Q: How can a nanobody grip helices that mix exposed methionines and isoleucines with acidic side chains? The target is PTS lactose/cellobiose transporter subunit IIA from Holdemania.

Target: MTAEQLEEICFQIITYAGEARSCFIEALRHAKDADKTKARALLAEGNQHLIEAEKVHMQLIQREANDEPVEIKMILMHAEDLMMSADTIHILIEELIPLL

Starting nanobody: EVQLLESGGGLVQPGGSLRLSCAASGFISIDDILSWVRQAPGKGPEWVSGINVYRGAIYYADSVKGRFTISRDNSKNTLYLQMNSLRAEDTAVYYCARLHRRPSEREGNYRGQGTLVTVSS

Structure prediction before any mutation:
């Protein structure tokens, strides 16, 4: 894997994870305004973005499992942190919405 | 602390089927990808399939897509691989593996001792 290929993967993860976080935050805002139909739609949209981020990230996981690991760079750590942050926000928002 | 124990391997004819099982004990994190990795004689390891523990998303290598099905029984903490339409090139030792989602963490990947699958006439 070239450095350019790794960078492209990292940018895709960052983009999908960022979009997912935005969807989850917006879902909470609509739920607070009693629009749970819109909130659920935004949760589904955000979840689809996380699925896309994970699909792209699996290329790196597969390479590590095949004994062909990639060089760990700061952009990769950032991409993975953002994806994990989006997972955490999703978990919290899923638990919060029914309480509203 | 994670223990992974594979079973279900054996000798099967081309076109046949086998079901592999992996008993997991110890803590499995929401950050884990539970996977099957195989290693054919004289070759390097090949990731086959995996399940994200939290989201349940399932992934396959192109070489097995449509023929293999991965599943998990959370109540028994058991991972399965249903292998159909087996080919000679599927002959390998199959390992159940816990793959970490963050390469920067010190905790390494873990795999069991493996179970041999031989596809031959």
């Amino acid at each position: 894997m070239t450095a350019e290929q790794l960078e492209e993967i990292c940018f895709q993860i960052i983009t999908y994870a960022g979009e997912a976080r935005s969807c989850f935050i917006e879902a909470l805002r609509h739920a607070k305004d009693a629009d749970k139909t819109k909130a659920r739609a935004l949760l589904a949209e955000g979840n689809q973005h996380l699925i896309e981020a994970e699909k792209v990230h699996m290329q790196l996981i597969q390479r590590e499992a095949n004994d062909e690991p990639v060089e760990i760079k700061m952009i990769l750590m950032h991409a993975e942190d953002l994806m994990m942050s989006a997972d955490t926000i999703h978990i919290l928002i899923e638990e919060l919405i029914p309480l509203l | 602390e994670v223990q992974l124990l594979e079973s279900g391997g054996g000798l099967v004819q081309p076109g046949g089927s086998l079901r592999l099982s992996c008993a997991a004990s110890g803590f499995i994190s929401i950050d884990d990808i539970l996977s099957w990795v195989r290693q054919a004689p004289g070759k390097g390891p090949e990731w086959v399939s995996g399940i994200n523990v939290y989201r349940g998303a399932i992934y396959y290598a192109d070489s097995v897509k449509g023929r293999f099905t991965i599943s998990r029984d959370n109540s028994k903490n058991t991972l399965y691989l249903q292998m159909n339409s087996l080919r000679a090139e599927d002959t390998a030792v199959y390992y159940c593996a816990r793959l970490h989602r963050r390469p920067s963490e010190r905790e390494g990947n873990y795999r069991g001792q493996g179970t041999l699958v031989t596809v031959s006439s």

A: It has to cover greasy patches while giving nearby carboxylates polar partners. All structures and binding outcomes here are computed, not measured. Numbering runs sequentially along each chain, without an antibody scheme. Every replacement is made in the incumbent, the best binder so far, and judged against it.

Q: What does N52I do in CDR2?

A: Predicted binding is essentially unchanged. Isoleucine gives up asparagine's hydrogen bond to target E54 but still touches it and reaches target M58, perhaps an even trade.

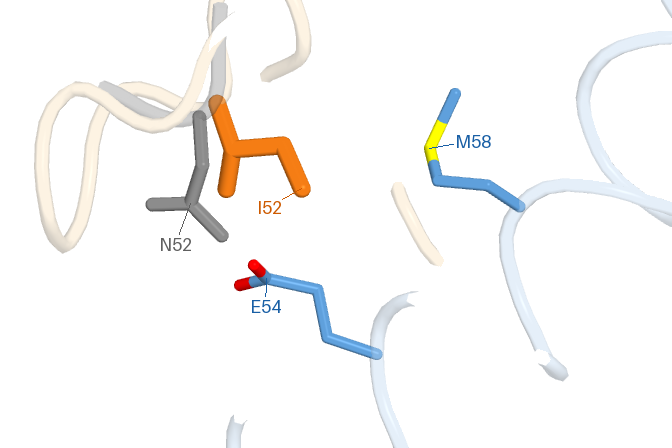
N52I beside target E54 and M58, with the old side chain gray, the new orange and target residues blue. Dashes in these pictures mark polar contacts in a single prediction; a bond that most other predictions lack is treated as absent in the text.

Q: And N52D?

A: Again, predicted binding holds level. Aspartate loses the same hydrogen bond and puts a negative charge near target E54. The contacts don't establish why this is tolerated.

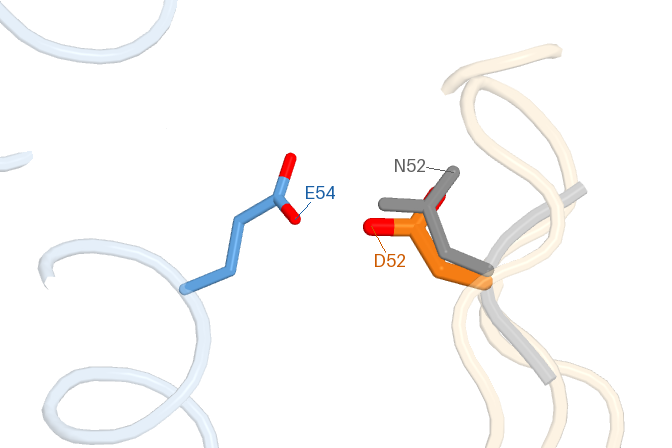
N52D beside target E54.

Q: What about I33W in CDR1?

A: It reduces predicted binding. Isoleucine touches target M58; tryptophan adds target E54 and I61, while binder L99 loses I61. The large ring may crowd its neighbours.

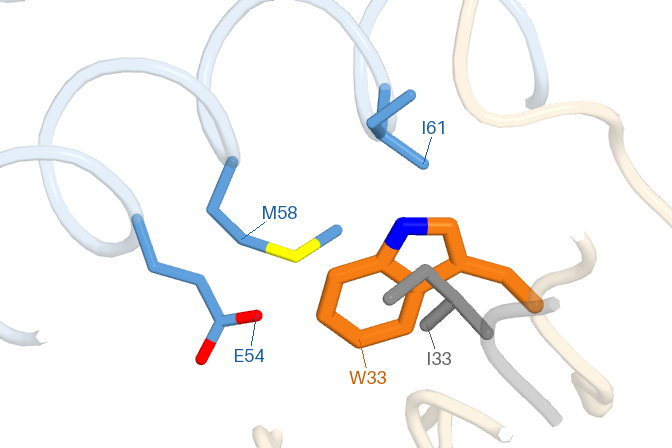
I33W with target E54, M58 and I61.

Q: How does R102K in CDR3 fare?

A: Predicted binding stays about the same. Lysine preserves the salt bridge to target D81 and contact with M84, adding E80, so either cation seems to serve.

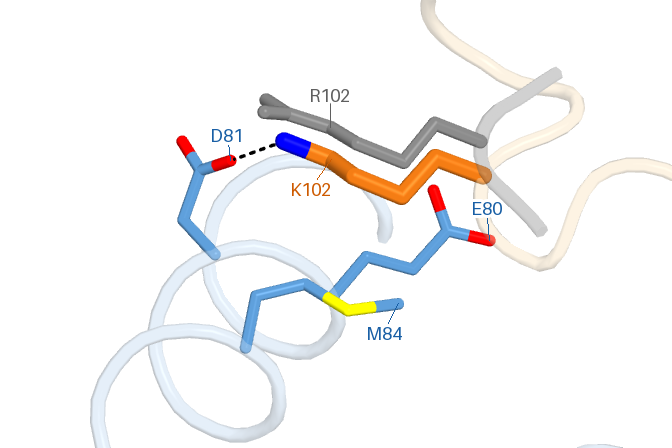
R102K with target E80, D81 and M84.

Q: Suppose a design combines Y54R and A57S in CDR2?

A: That leaves predicted binding much as it was. Arginine retains tyrosine's contact with target I91 and forms a salt bridge with D87. Serine hydrogen-bonds to target E54, which alanine only grazes. Binder I33 loses target M58, possibly offsetting these gains.

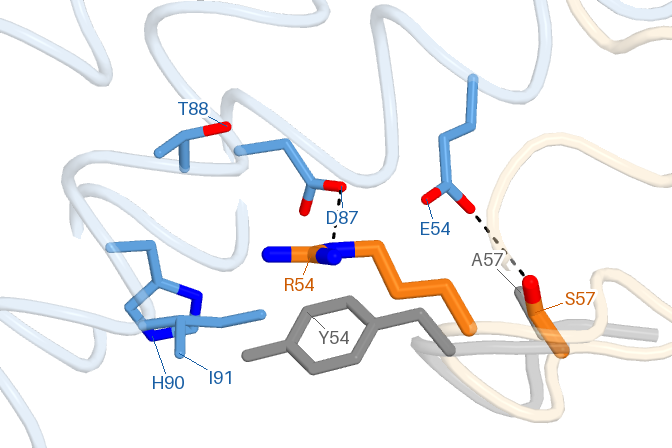
Y54R and A57S with target E54, D87, T88, H90 and I91.

Q: And Y59R in CDR2 with S104F in CDR3?

A: Predicted binding is reduced, and the nanobody sits differently. Tyrosine hydrogen-bonds to target E54 and lies against K55 and M58; arginine instead meets a patch around target E7. Phenylalanine loses serine's contact with target I72. Neither replacement can be blamed alone.

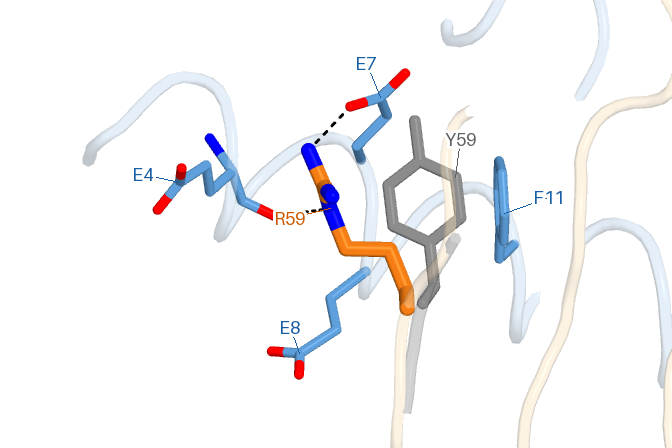
Y59R with target E4, E7, E8 and F11, the old binder superimposed on the new pose.

Q: What happens with A57T?

A: Predicted binding improves, and this design displaces the starting sequence as incumbent. Threonine hydrogen-bonds to target E54, which alanine scarcely reaches. Serine also makes that bond, so threonine's methyl group may matter, though Y54R clouds the comparison.

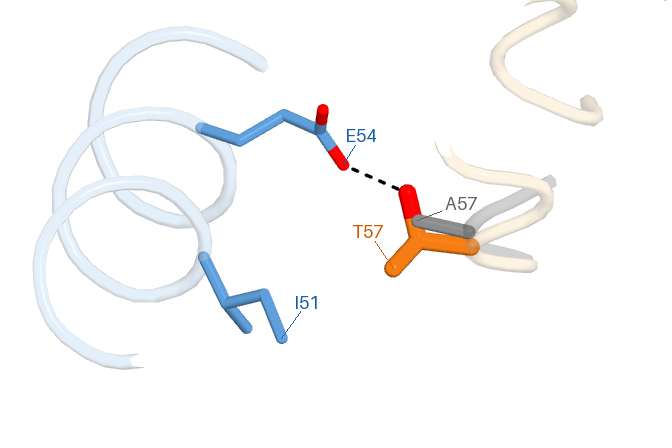
A57T with target I51 and E54.

Q: How about T57R together with R101N in CDR3?

A: The pair reduces predicted binding. Arginine at 57 swaps threonine's hydrogen bond to target E54 for a salt bridge, while binder N52 loses its hold there. Asparagine at 101 keeps a backbone hydrogen bond to target H57 but forfeits the D87 salt bridge and M84 contact. Either replacement could be responsible.

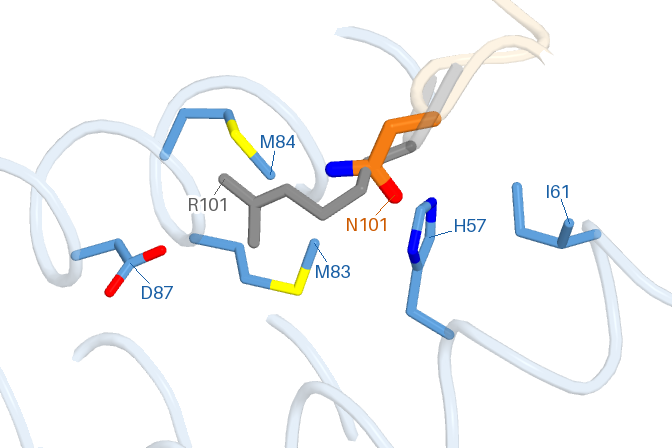
R101N with target H57, I61, M83, M84 and D87.

Q: What if N52I comes with Y54I?

A: Predicted binding is improved, and both join the incumbent. Binder I52 exchanges the hydrogen bond to target E54 for contact with M58. Binder I54 stays against target D87 but lacks tyrosine's I91 contact and H90 hydrogen bond. N52I alone is neutral in the starting sequence, suggesting that Y54I or the combination with T57 matters.

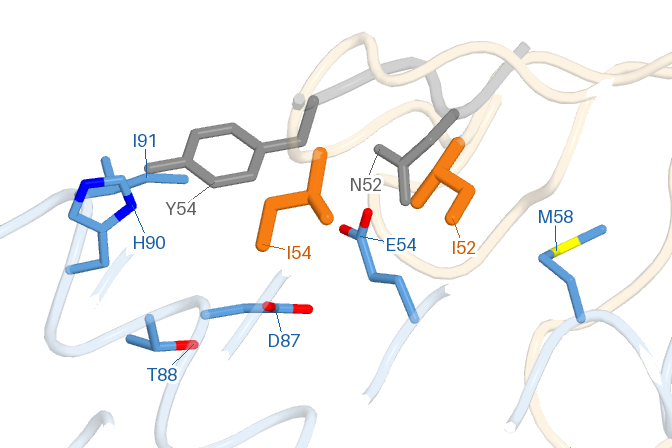
Y54I and N52I with target E54, M58, D87, T88, H90 and I91.

Q: And R55E in CDR2 with S104G?

A: Predicted binding is greatly reduced. Binder R55 forms salt bridges with target E54 and D87 and hydrogen bonds with N47 and H90. Glutamate puts negative charge beside those same acids, making repulsion a likely cause. However, glycine also nearly abandons target I72, and the effects aren't separated.

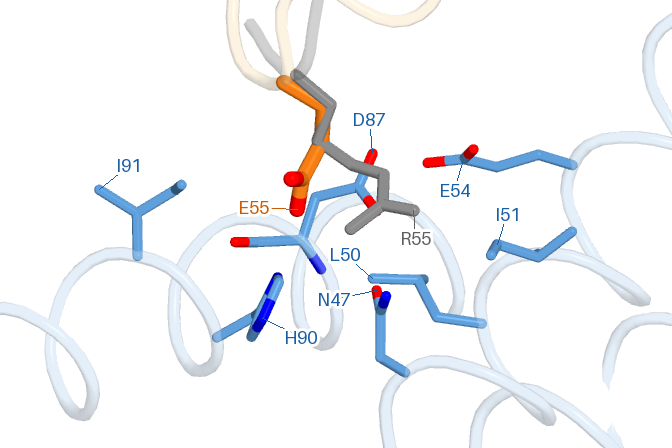
R55E with target N47, L50, I51, E54, D87, H90 and I91.

Q: What comes of I54Y with S104V?

A: This design has reduced predicted binding. Tyrosine regains target H90 and I91, but binder R55 fits less closely against target D87, and binder D31 loses target M84. Valine, like serine, touches target I72. Extra bulk at either position may be unwelcome.

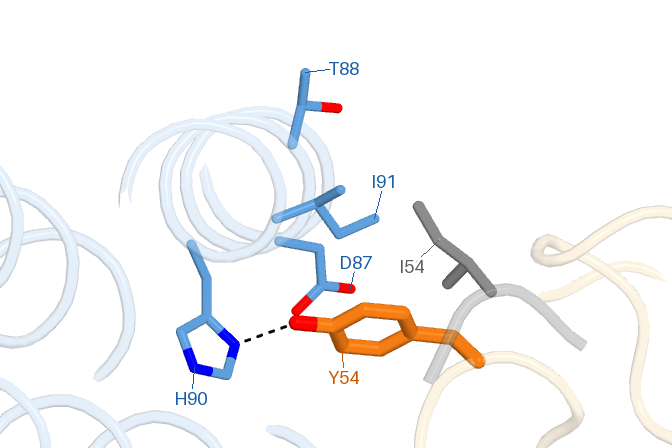
I54Y with target D87, T88, H90 and I91.

Q: What does R106H do in CDR3?

A: It reduces predicted binding. Arginine pairs with target E64, hydrogen-bonds to the V70 backbone and touches I72. Histidine makes no lasting contact, probably because it is shorter and mostly uncharged.

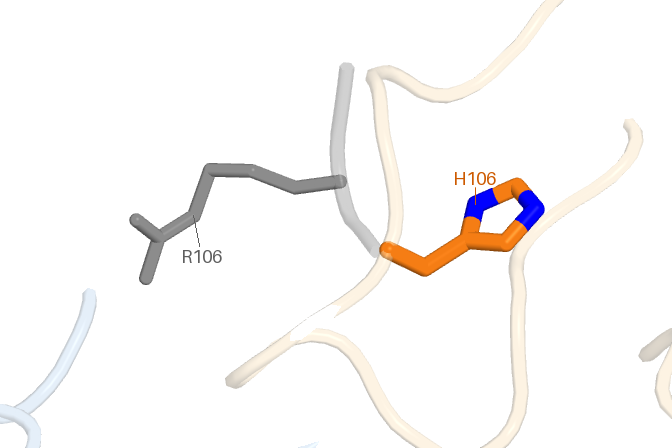
R106H with the old binder superimposed on the new pose and no target residue near enough to draw.

Q: And S104M?

A: Predicted binding is reduced. Methionine reaches target M77 as well as I72, but binder P103 and R106 both lose their hold on target V70. The longer side chain may displace the loop.

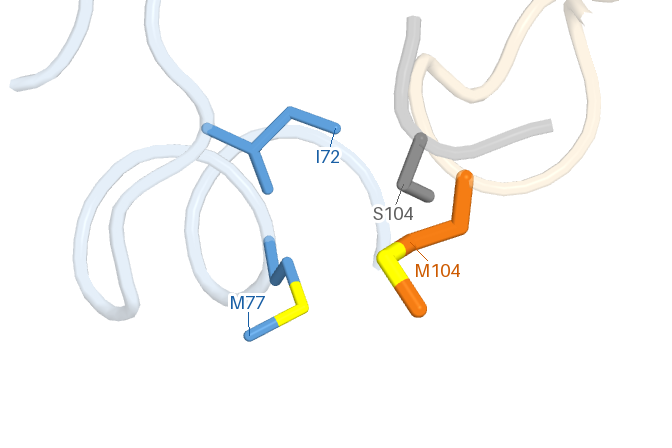
S104M with target I72 and M77.

Q: How do P103L and E105Q fare in that loop?

A: Predicted binding barely moves, so the incumbent stays. Leucine trades proline's contact with target V70 for L60, L76 and E80, while binder R102 loses target M84 and binder S104 loses target I72. These shifts may cancel. Neither residue at 105 steadily touches the target.

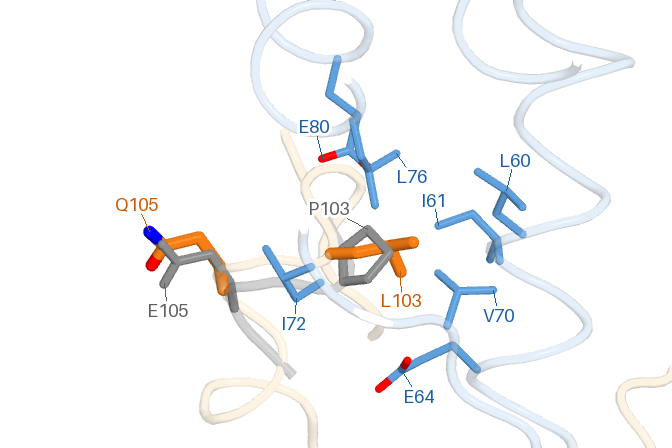
P103L and E105Q with target L60, I61, E64, V70, I72, L76 and E80.

Q: What about S104T?

A: The result is reduced predicted binding. Threonine still touches target I72, but binder P103 and R106 lose target V70, as with methionine. Even an added methyl group seems to disturb the loop.

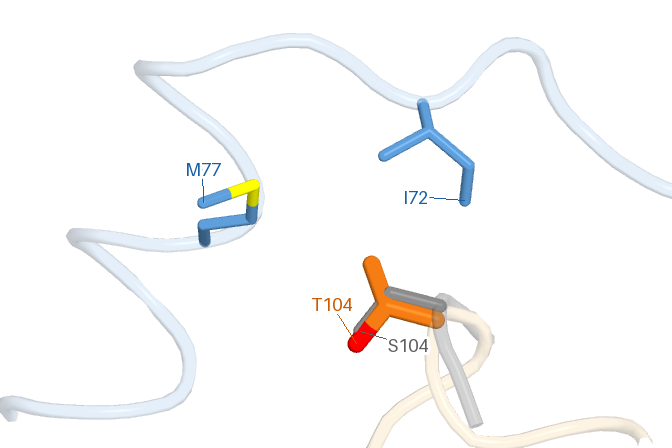
S104T with target I72 and M77.

Q: And D32Y in CDR1 with S104A?

A: Together they improve predicted binding, and both are kept. Alanine adds target M77 to serine's I72 contact, while binder I33 gains target M58 and binder L99 gains target I61. A small nonpolar group plausibly suits this greasy patch. Neither residue at 32 makes steady contact, but an indirect contribution from tyrosine remains possible.

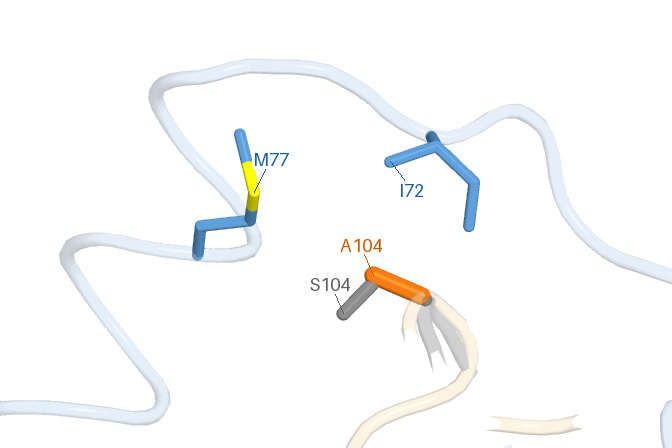
S104A with target I72 and M77.

Q: Which design is best overall?

A: That one, carrying D32Y, N52I, Y54I, A57T and S104A. Its predicted binding is greatly improved over the start, and its interface is modelled with confidence.

Final nanobody: EVQLLESGGGLVQPGGSLRLSCAASGFISIDYILSWVRQAPGKGPEWVSGIIVIRGTIYYADSVKGRFTISRDNSKNTLYLQMNSLRAEDTAVYYCARLHRRPAEREGNYRGQGTLVTVSS

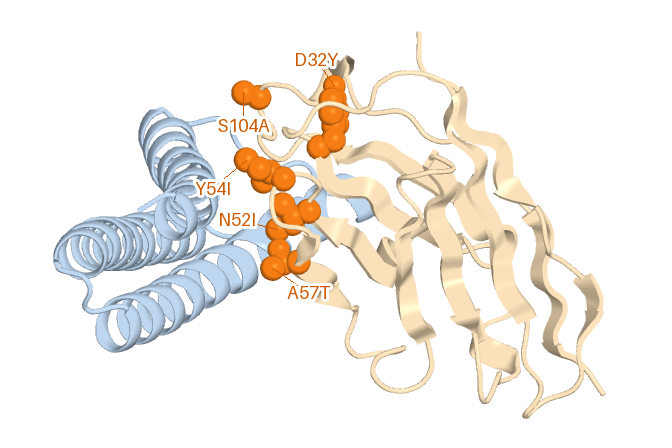
The final complex, with the target pale blue, the binder pale orange and side chains differing from the start as orange spheres.

Q: So what does this target want from a binder?

A: The predictions favor long, positive side chains facing its acids: binder R55 at target E54 and D87, binder R101 at target D87, arginine or lysine at 102 near target D81, and binder R106 at target E64. Binder T57 and Y59 supply hydroxyl groups to target E54.

For nonpolar contact, binder I33, L99 and framework W47 cover the stretch around target M58 and I61, although W47 and L99 are never varied. The predictions also favor isoleucines together at binder 52 and 54, and alanine at 104, seen only alongside Y32. They disfavor tryptophan at 33, histidine at 106 and anything larger than serine at 104. On the less certain evidence of paired replacements, they also argue against losing binder Y59 or R101, and especially against an acid at 55.